# Varying a nanobody against a NIPSNAP domain-containing protein

A phenylalanine juts from a helix of the target, a NIPSNAP domain-containing protein, offering an aromatic surface among charged side chains. The site extends from there onto neighboring strands.

Target sequence: MVAQLRIYTINRGMMASWLQLFYEHIRPLHERLGMPVQNAWVNAERTEFIWVRSFNDREEIEAKEAAYFASPERTALGDQPTRHIAKIEVRVMEEVPATAGVS

Starting nanobody: DVQLVESGGGLVQPGGSLRLSCAASGVIFSGWAMGWFRQAPGKEREFIGAISRGGDKTFYAISEKGRFTISRDNSKNTLYLQMNSLRPEDTAVYYCAKNIDGAVLREGFFNYWGQGTLVTVSS

A model of the two together, with the target as the first chain:
Amino acid sequence: MVAQLRIYTINRGMMASWLQLFYEHIRPLHERLGMPVQNAWVNAERTEFIWVRSFNDREEIEAKEAAYFASPERTALGDQPTRHIAKIEVRVMEEVPATAGVS
Amino acid sequence: DVQLVESGGGLVQPGGSLRLSCAASGVIFSGWAMGWFRQAPGKEREFIGAISRGGDKTFYAISEKGRFTISRDNSKNTLYLQMNSLRPEDTAVYYCAKNIDGAVLREGFFNYWGQGTLVTVSS
Repeated sequence: MVAQLRIYTINRGMMASWLQLFYEHIRPLHERLGMPVQNAWVNAERTEFIWVRSFNDREEIEAKEAAYFASPERTALGDQPTRHIAKIEVRVMEEVPATAGVS
Repeated sequence: DVQLVESGGGLVQPGGSLRLSCAASGVIFSGWAMGWFRQAPGKEREFIGAISRGGDKTFYAISEKGRFTISRDNSKNTLYLQMNSLRPEDTAVYYCAKNIDGAVLREGFFNYWGQGTLVTVSS
């Protein structure tokens, strides 16, 4: 399994609106397209939205990202998501098994 | 996997020109806005500018008096940076980057994926 750590800097005053948009529209679409959201956090200053989505392997990332941005649901949102966001940072990560080395 | 490979760097005299290329693979190149960054020794990476997925719109973050021009050829999956009237302060490693959101030409919406190409401007 591979995942993306995604760190979004959210525009001042827009965190509550961003969270509503994310959980009502963005997360359900990610789940439907096979990019499950593993977890999500907000930093103490409430200026960053930090979240992890997962993929079966690295090879499917491009195709699933393309499907997401081409989807009718994402297209209907227009620029609403990006109006909330000042910056996105992304790191691709590989899973480390929690039980490595047992038996 | 997405691969971006920069090329065309080298040693050039002040006042000279270079054209950098970025070859893309593992990506639907025409579906993504593209951008250029550079990192001079001991400095933070600096956004140069970006070009829309169709090539019809450009944005330039640096005030270079029009010395740099970004273009793309979607039939060749290639992004270009034409640099003219080069100065010693243009010495840096140059990186191409793919847009994270597809179409947004703002600095915060780009990543870089390659090792870069070194441009050295020296007499």

All structures here were modeled, and every verdict on binding is a prediction from those models, not a measurement. Numbering is sequential along each chain and follows no antibody scheme.

At the start, the nanobody's CDR1 loop met the helix carrying that phenylalanine, F69, along with target residues E62 and E65. CDR3 reached from F69 and R74 across the target's T82 and I85 to its strand residues I88 and V90. Each round mutated the current lead, initially the starting nanobody, and was compared with it.

## Round 1: R106L

R106L in CDR3 was predicted to be highly damaging. The arginine had hydrogen-bonded to the target backbone at T82 and I85, and without it the nanobody could not be placed reliably. Leucine's side chain cannot donate hydrogen bonds, which probably explains the loss. The current lead stayed.

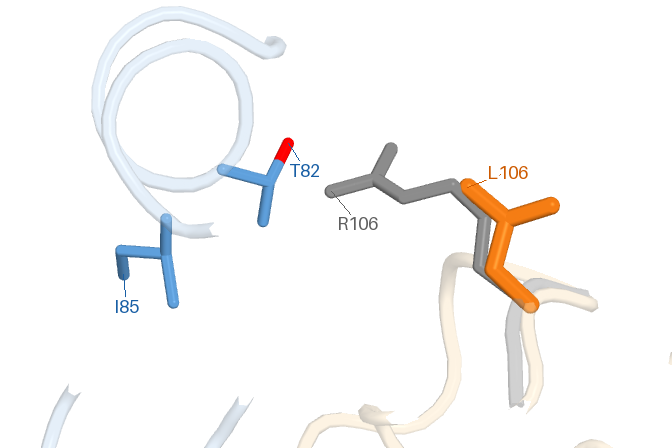
R106L near target T82 and I85, with the old side chain gray, the new one orange and target residues blue. Throughout, dashed lines are the polar contacts of just the one model drawn; some don't hold up in repeat predictions, and the text doesn't count them.

## Round 2: V27Y, D101Q and R106W

Together, V27Y, D101Q and R106W gave a large predicted loss and were dropped. In CDR1, V27 had only grazed target E62, while CDR3's D101 had rested against target F69 and formed a salt bridge with R74. No dependable complex emerged. Losing the arginine's hydrogen bonds could have been enough, although the other mutations may have contributed.

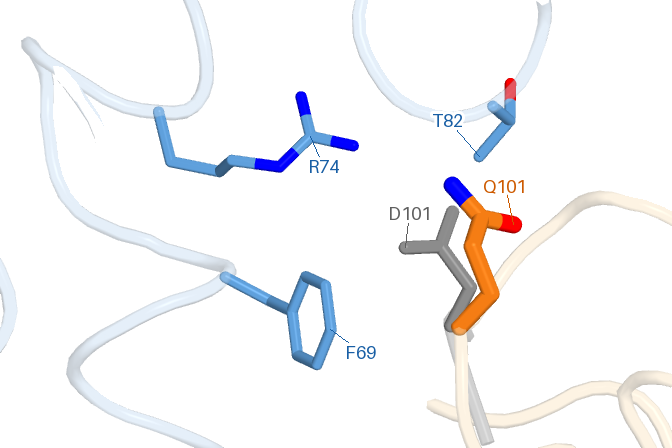
D101Q beside target residues F69, R74 and T82.

## Round 3: I100D, D101N and F109Y

The CDR3 combination I100D, D101N and F109Y was predicted to bind far more weakly and was set aside. I100 had contacted target I88 and V90, and F109 had nestled against target T82, I85 and I88. The mutations made both nonpolar positions more polar and removed the charge at 101. With no trustworthy model of the complex, their effects could not be separated.

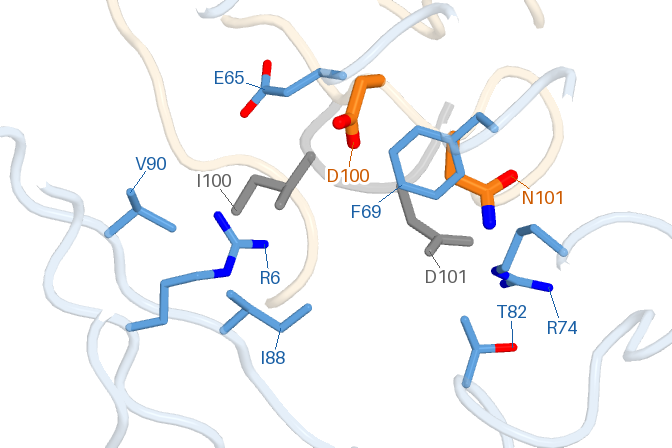
I100D and D101N with target residues including F69, R74, I88 and V90.

## Round 4: I28T

I28T in CDR1 was predicted to be tolerated, with binding about unchanged. The backbone hydrogen bond to target E62 survived, and threonine added a side-chain bond to the same glutamate. Meanwhile, binder W32 lost its own bond to E62, so the changes may have canceled. The current lead kept isoleucine.

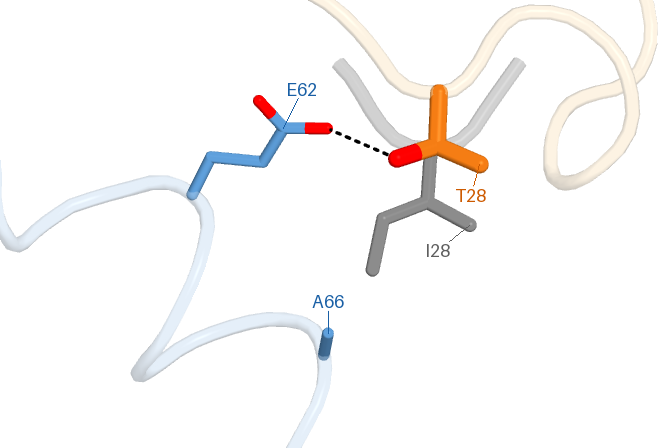
I28T next to target E62 and A66.

## Round 5: G108Y

G108Y was expected to reduce affinity sharply and was not kept. This CDR3 glycine had made a backbone-to-backbone hydrogen bond with target I88. Such a close approach to a strand plausibly leaves little room for an aromatic ring, though the variant's placement was too uncertain to confirm a clash.

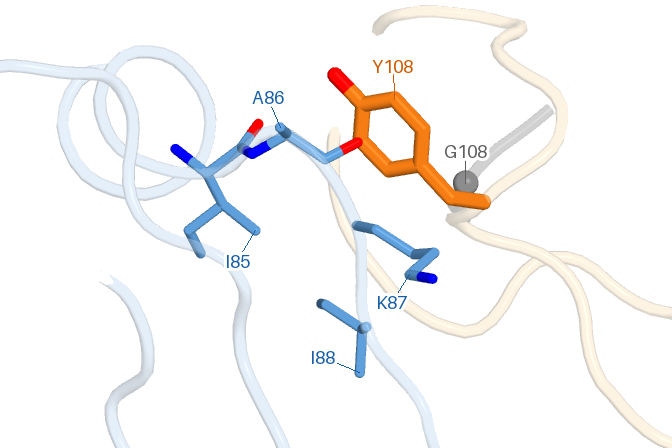
G108Y alongside target I85, A86, K87 and I88.

## Round 6: K98R, D101S and F109H

Predicted binding fell steeply with K98R, D101S and F109H, all in CDR3, and the current lead stood. K98 had only brushed target E62. Serine removed the charge that paired with target R74, while histidine put a more polar ring where F109 had met target I85 and I88. Either might have mattered, but no reliable arrangement showed which.

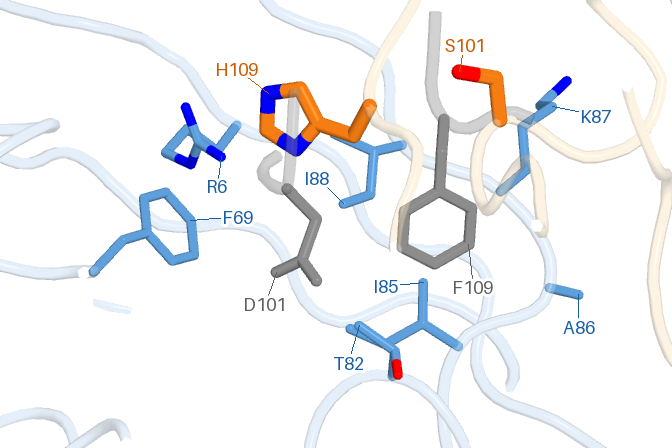
F109H and D101S among target residues including F69, T82, I85 and I88.

## Round 7: D101W

D101W left predicted binding essentially unchanged. Tryptophan gave up the salt bridge to target R74 but spread across target Y8, F69, P81, T82, I85 and I88. Elsewhere, binder W32 lost contact with target F69, and binder V104 with target T82. The broader packing may have offset these losses, but the mutation was not carried forward.

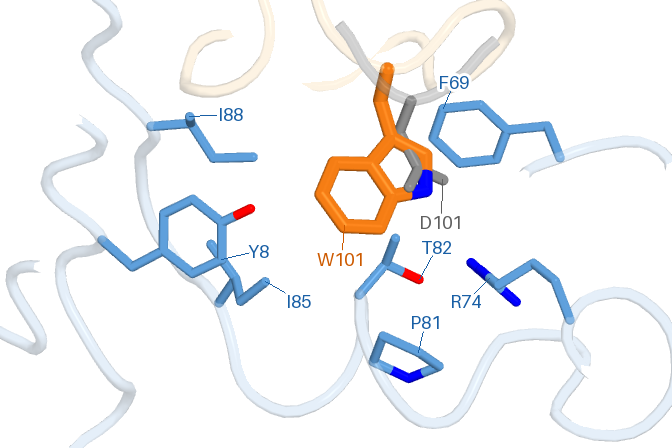
D101W with target Y8, F69, R74, P81, T82, I85 and I88.

## Round 8: I100L

I100L was predicted to be advantageous, and this variant became the current lead. Leucine preserved the packing against target I88 and V90, and its backbone gained a hydrogen bond to target R6. Binder D101 now touched I88 too, and binder N111 hydrogen-bonded to that target residue's backbone. Moving the side chain's branch point may have let CDR3 settle differently against the strand.

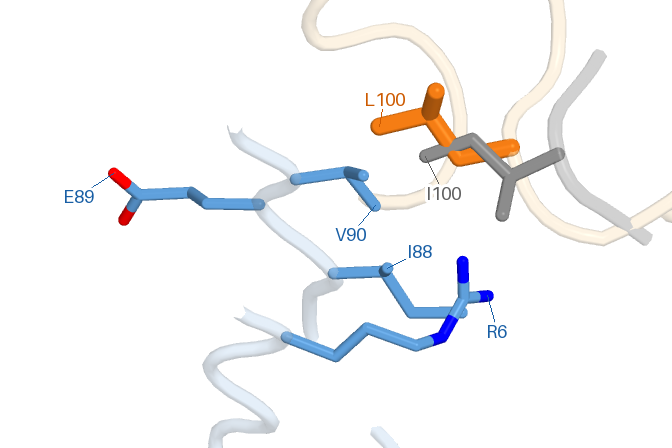
I100L beside target R6, I88, E89 and V90.

## Round 9: W32Y

A large predicted loss followed W32Y, which was discarded. In the current lead, this CDR1 tryptophan lay against E65 and F69 on the target helix. Tyrosine is also aromatic, but the variant had no convincing placement, perhaps because the smaller ring could not cover the same surface.

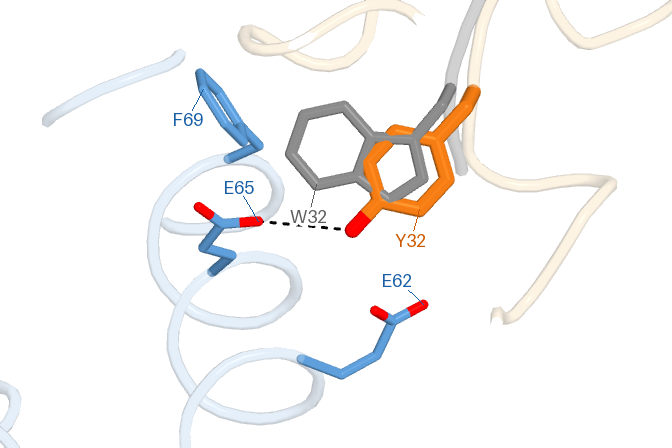
W32Y near target E62, E65 and F69.

## Round 10: W32F

W32F was also predicted to be severely damaging, so tryptophan stayed. Again, no dependable model replaced the packing against target E65 and F69. Since phenylalanine lacks tyrosine's hydroxyl, that group was unlikely to be the whole problem. The pair of results suggested a preference for tryptophan's size and shape.

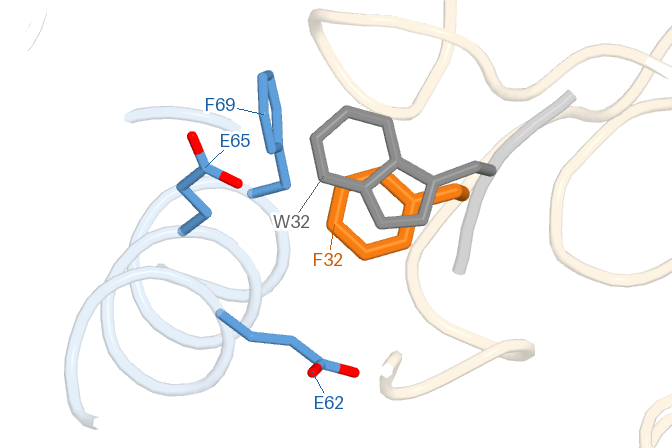
W32F near target E62, E65 and F69.

## Round 11: G102R, V104L and N111S

With G102R, V104L and N111S in CDR3, the nanobody was predicted to bind much more weakly. G102 had skimmed target F69, V104 had leaned on target T82, and N111 had bonded to the backbone of target I88. Added bulk or a shortened polar side chain could have disrupted this fit, but the complex was too uncertain to tell. None was kept.

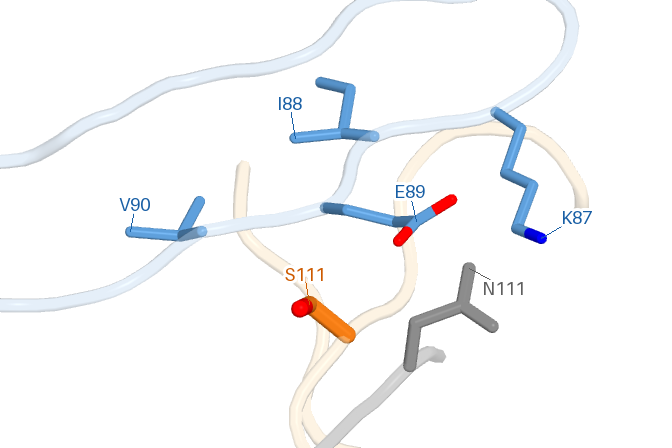
N111S alongside target K87, I88, E89 and V90.

## Round 12: D101I

D101I was expected to reduce affinity and was left behind. Aspartate had touched target F69 and I88 while pairing with R74, and the isoleucine variant could not be positioned with confidence. Lost charge alone seems an incomplete explanation, given the earlier tolerance of tryptophan. Isoleucine may have forfeited the salt bridge without supplying comparable packing.

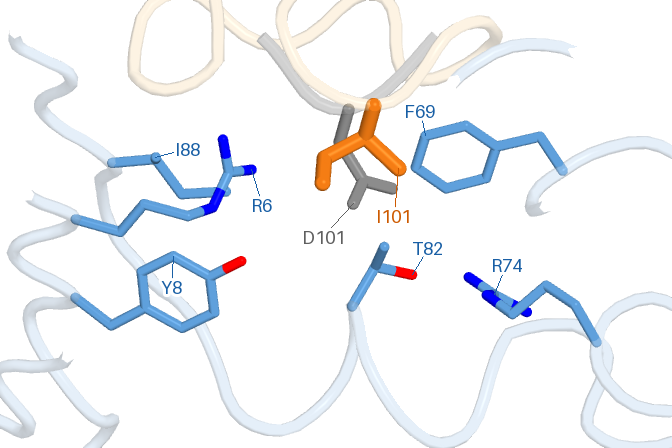
D101I among target residues including F69, R74 and I88.

## Round 13: N111Q

Predicted binding improved with N111Q, which joined the current lead. Asparagine had hydrogen-bonded to the target backbone at I88, whereas glutamine bonded at V90 and also packed against that valine. Its extra methylene apparently suited this part of the strand. Binder W32 gained packing against target E62, while binder D101 lost its contact with I88.

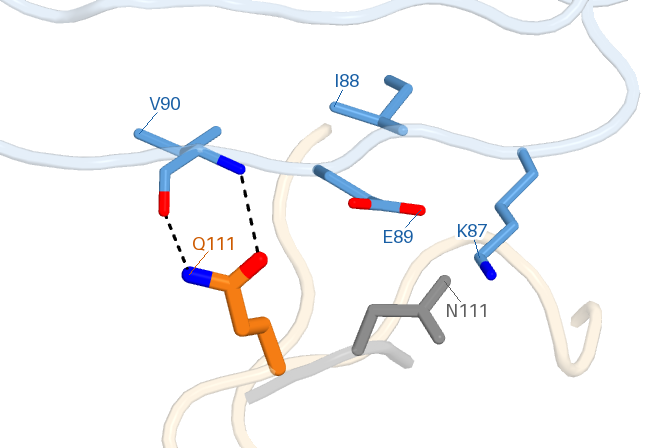
N111Q alongside target K87, I88, E89 and V90.

## Round 14: L100I, D101E and A103N

L100I, D101E and A103N produced a predicted gain, and all three were carried forward. Glutamate kept the contacts with target F69 and R74, added a salt bridge to target R6, and packed against T82 and I88. The restored I100 touched target I88 but lacked leucine's contact with V90, and position 103 made no lasting contact before or after. Glutamate's longer reach is a plausible explanation, although it was never tested alone.

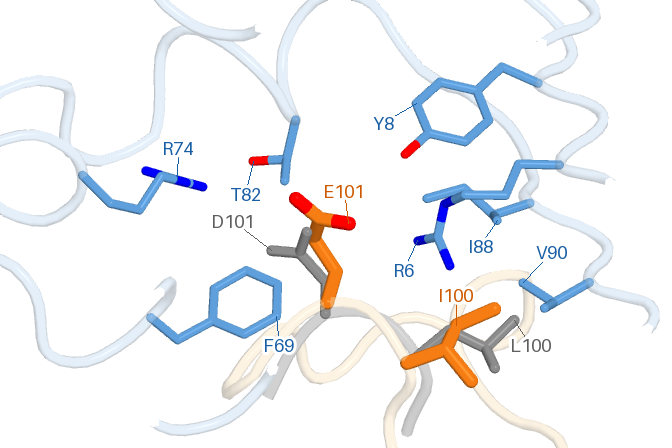
D101E and L100I with target residues including R6, F69, R74 and I88.

## Round 15: E101D, R106Q and F109S

The trio E101D, R106Q and F109S was predicted to be strongly damaging and was rejected. It shortened the acid that bridged target R6 and R74, replaced the arginine bonded to the target backbone, and removed the ring covering target T82, I85 and I88. No credible complex remained, and no single mutation could be blamed.

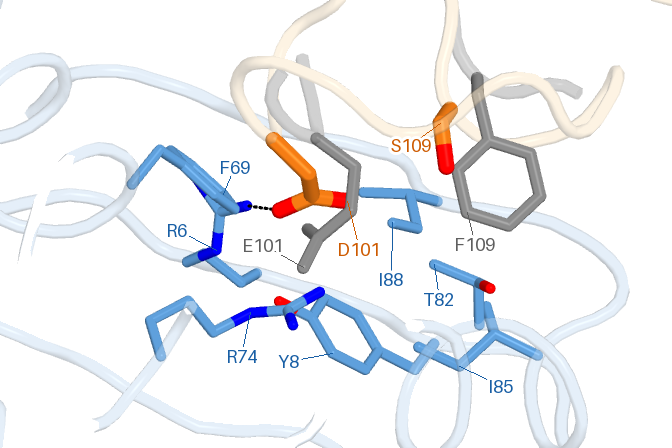
E101D and F109S with target residues including R6, R74, I85 and I88.

## Round 16: W32R, I100P and Y112H

Predicted binding was greatly reduced by W32R, I100P and Y112H, so the current lead held. Arginine formed a salt bridge with target E65 but lost tryptophan's helix packing and hydrogen bond to E62. Proline contacted target V90 instead of I88, and binder position 112 remained peripheral.

Binder E101 gained a hydrogen bond to target Y8 but let go of R74 and T82, while binder Q111 picked up target E89. The new contacts apparently did not make up for the old.

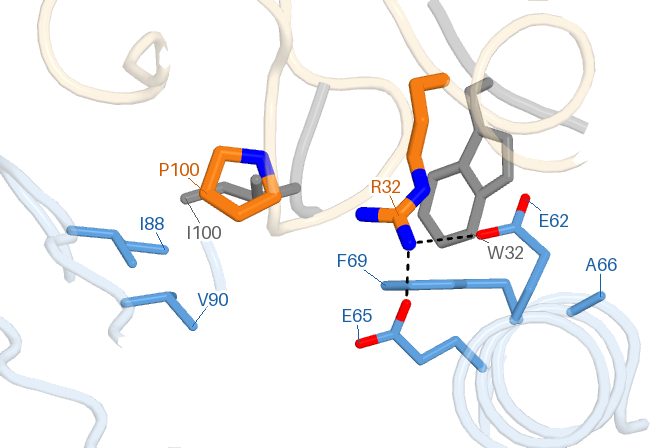
W32R and I100P with target residues including E62, E65, F69, I88 and V90.

## Round 17: V104A

The V104A variant was predicted to bind more weakly and was not retained. Valine had packed against target T82, which alanine scarcely reached. Binder E101 also lost its salt bridge to target R6, suggesting that valine helped position the loop as well as making its own contact.

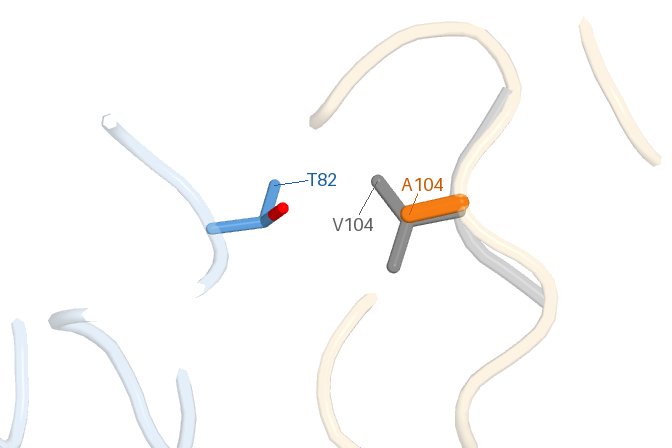
V104A next to target T82.

## Round 18: W32H, V104L and R106Q

Combining W32H, V104L and R106Q was expected to reduce affinity greatly, and the current lead was kept. The original residues had engaged the target's E62–F69 helix, T82, and the backbone at T82 and I85, respectively. The variant had no reliable placement. Earlier single mutations made positions 32 and 106 likely suspects, leaving leucine's effect unresolved.

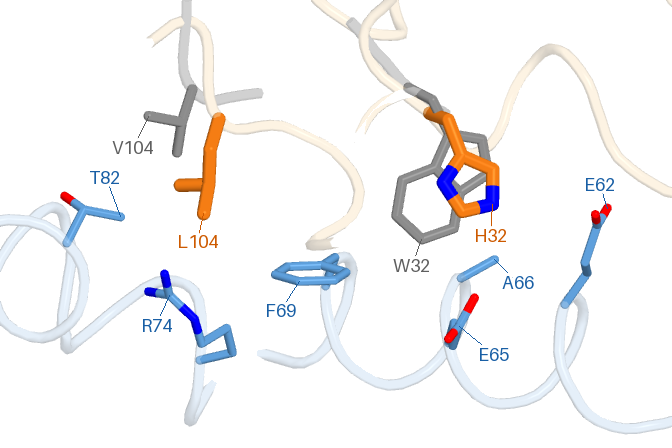
W32H and V104L with target residues including E62, E65, F69 and T82.

## Round 19: I28V, R53K and E101G

I28V, R53K and E101G were together predicted to be tolerated, with no clear change, and were not adopted. V28 kept the contacts with target E62 and added packing against A66. Position 53 in CDR2 had no consistent contact either way. Glycine gave up the salt bridges to target R6 and R74 and merely grazed F69. The contacts do not explain why that cost so little.

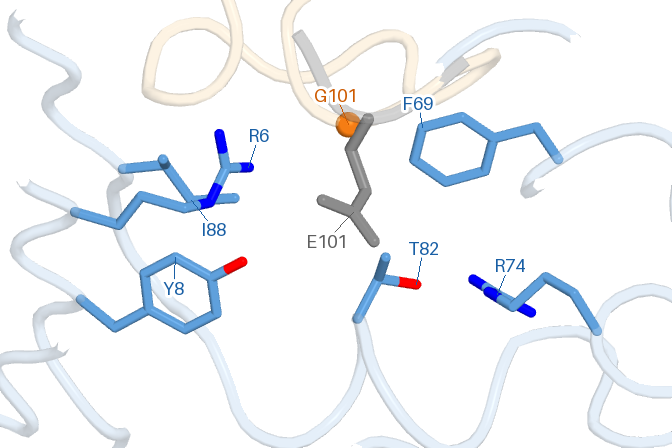
E101G among target R6, Y8, F69, R74, T82 and I88.

## The final design

The best design was the lead from round 14, which differed from the start by D101E, A103N and N111Q. It was predicted to bind far more tightly than the starting nanobody, with moderate confidence in the modeled interface.

Final sequence: DVQLVESGGGLVQPGGSLRLSCAASGVIFSGWAMGWFRQAPGKEREFIGAISRGGDKTFYAISEKGRFTISRDNSKNTLYLQMNSLRPEDTAVYYCAKNIEGNVLREGFFQYWGQGTLVTVSS

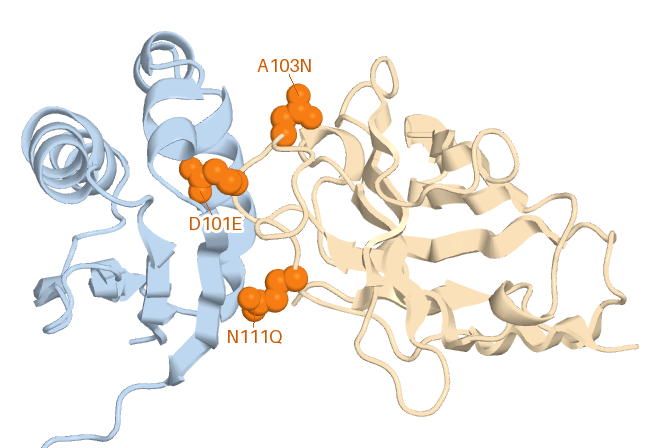
The whole final complex, with the target pale blue, the binder pale orange and side chains that differ from the start as orange spheres.

## What this target wants from a binder

Against the target helix bearing E62, E65 and F69, the predictions favor tryptophan at binder position 32, where smaller aromatics fared poorly. Position 28 bonds through its backbone and appears more forgiving.

Around target T82, I85 and I88, they favor arginine at binder position 106 for hydrogen bonds to the backbone, glycine at 108 for a close approach, and valine over alanine at 104. Phenylalanine suits the surface facing 109, although it was never changed alone. Along the target's I88–V90 strand, they favor leucine or isoleucine at 100 and glutamine at 111.

Glutamate at binder position 101 can reach target R6 and R74, but the acid appears dispensable: tryptophan was tolerated, as was glycine alongside other mutations, though isoleucine was not. The clearest things to avoid, by these predictions, are shrinking the binder's W32, stripping R106 of its hydrogen-bonding group and adding a bulky side chain at G108.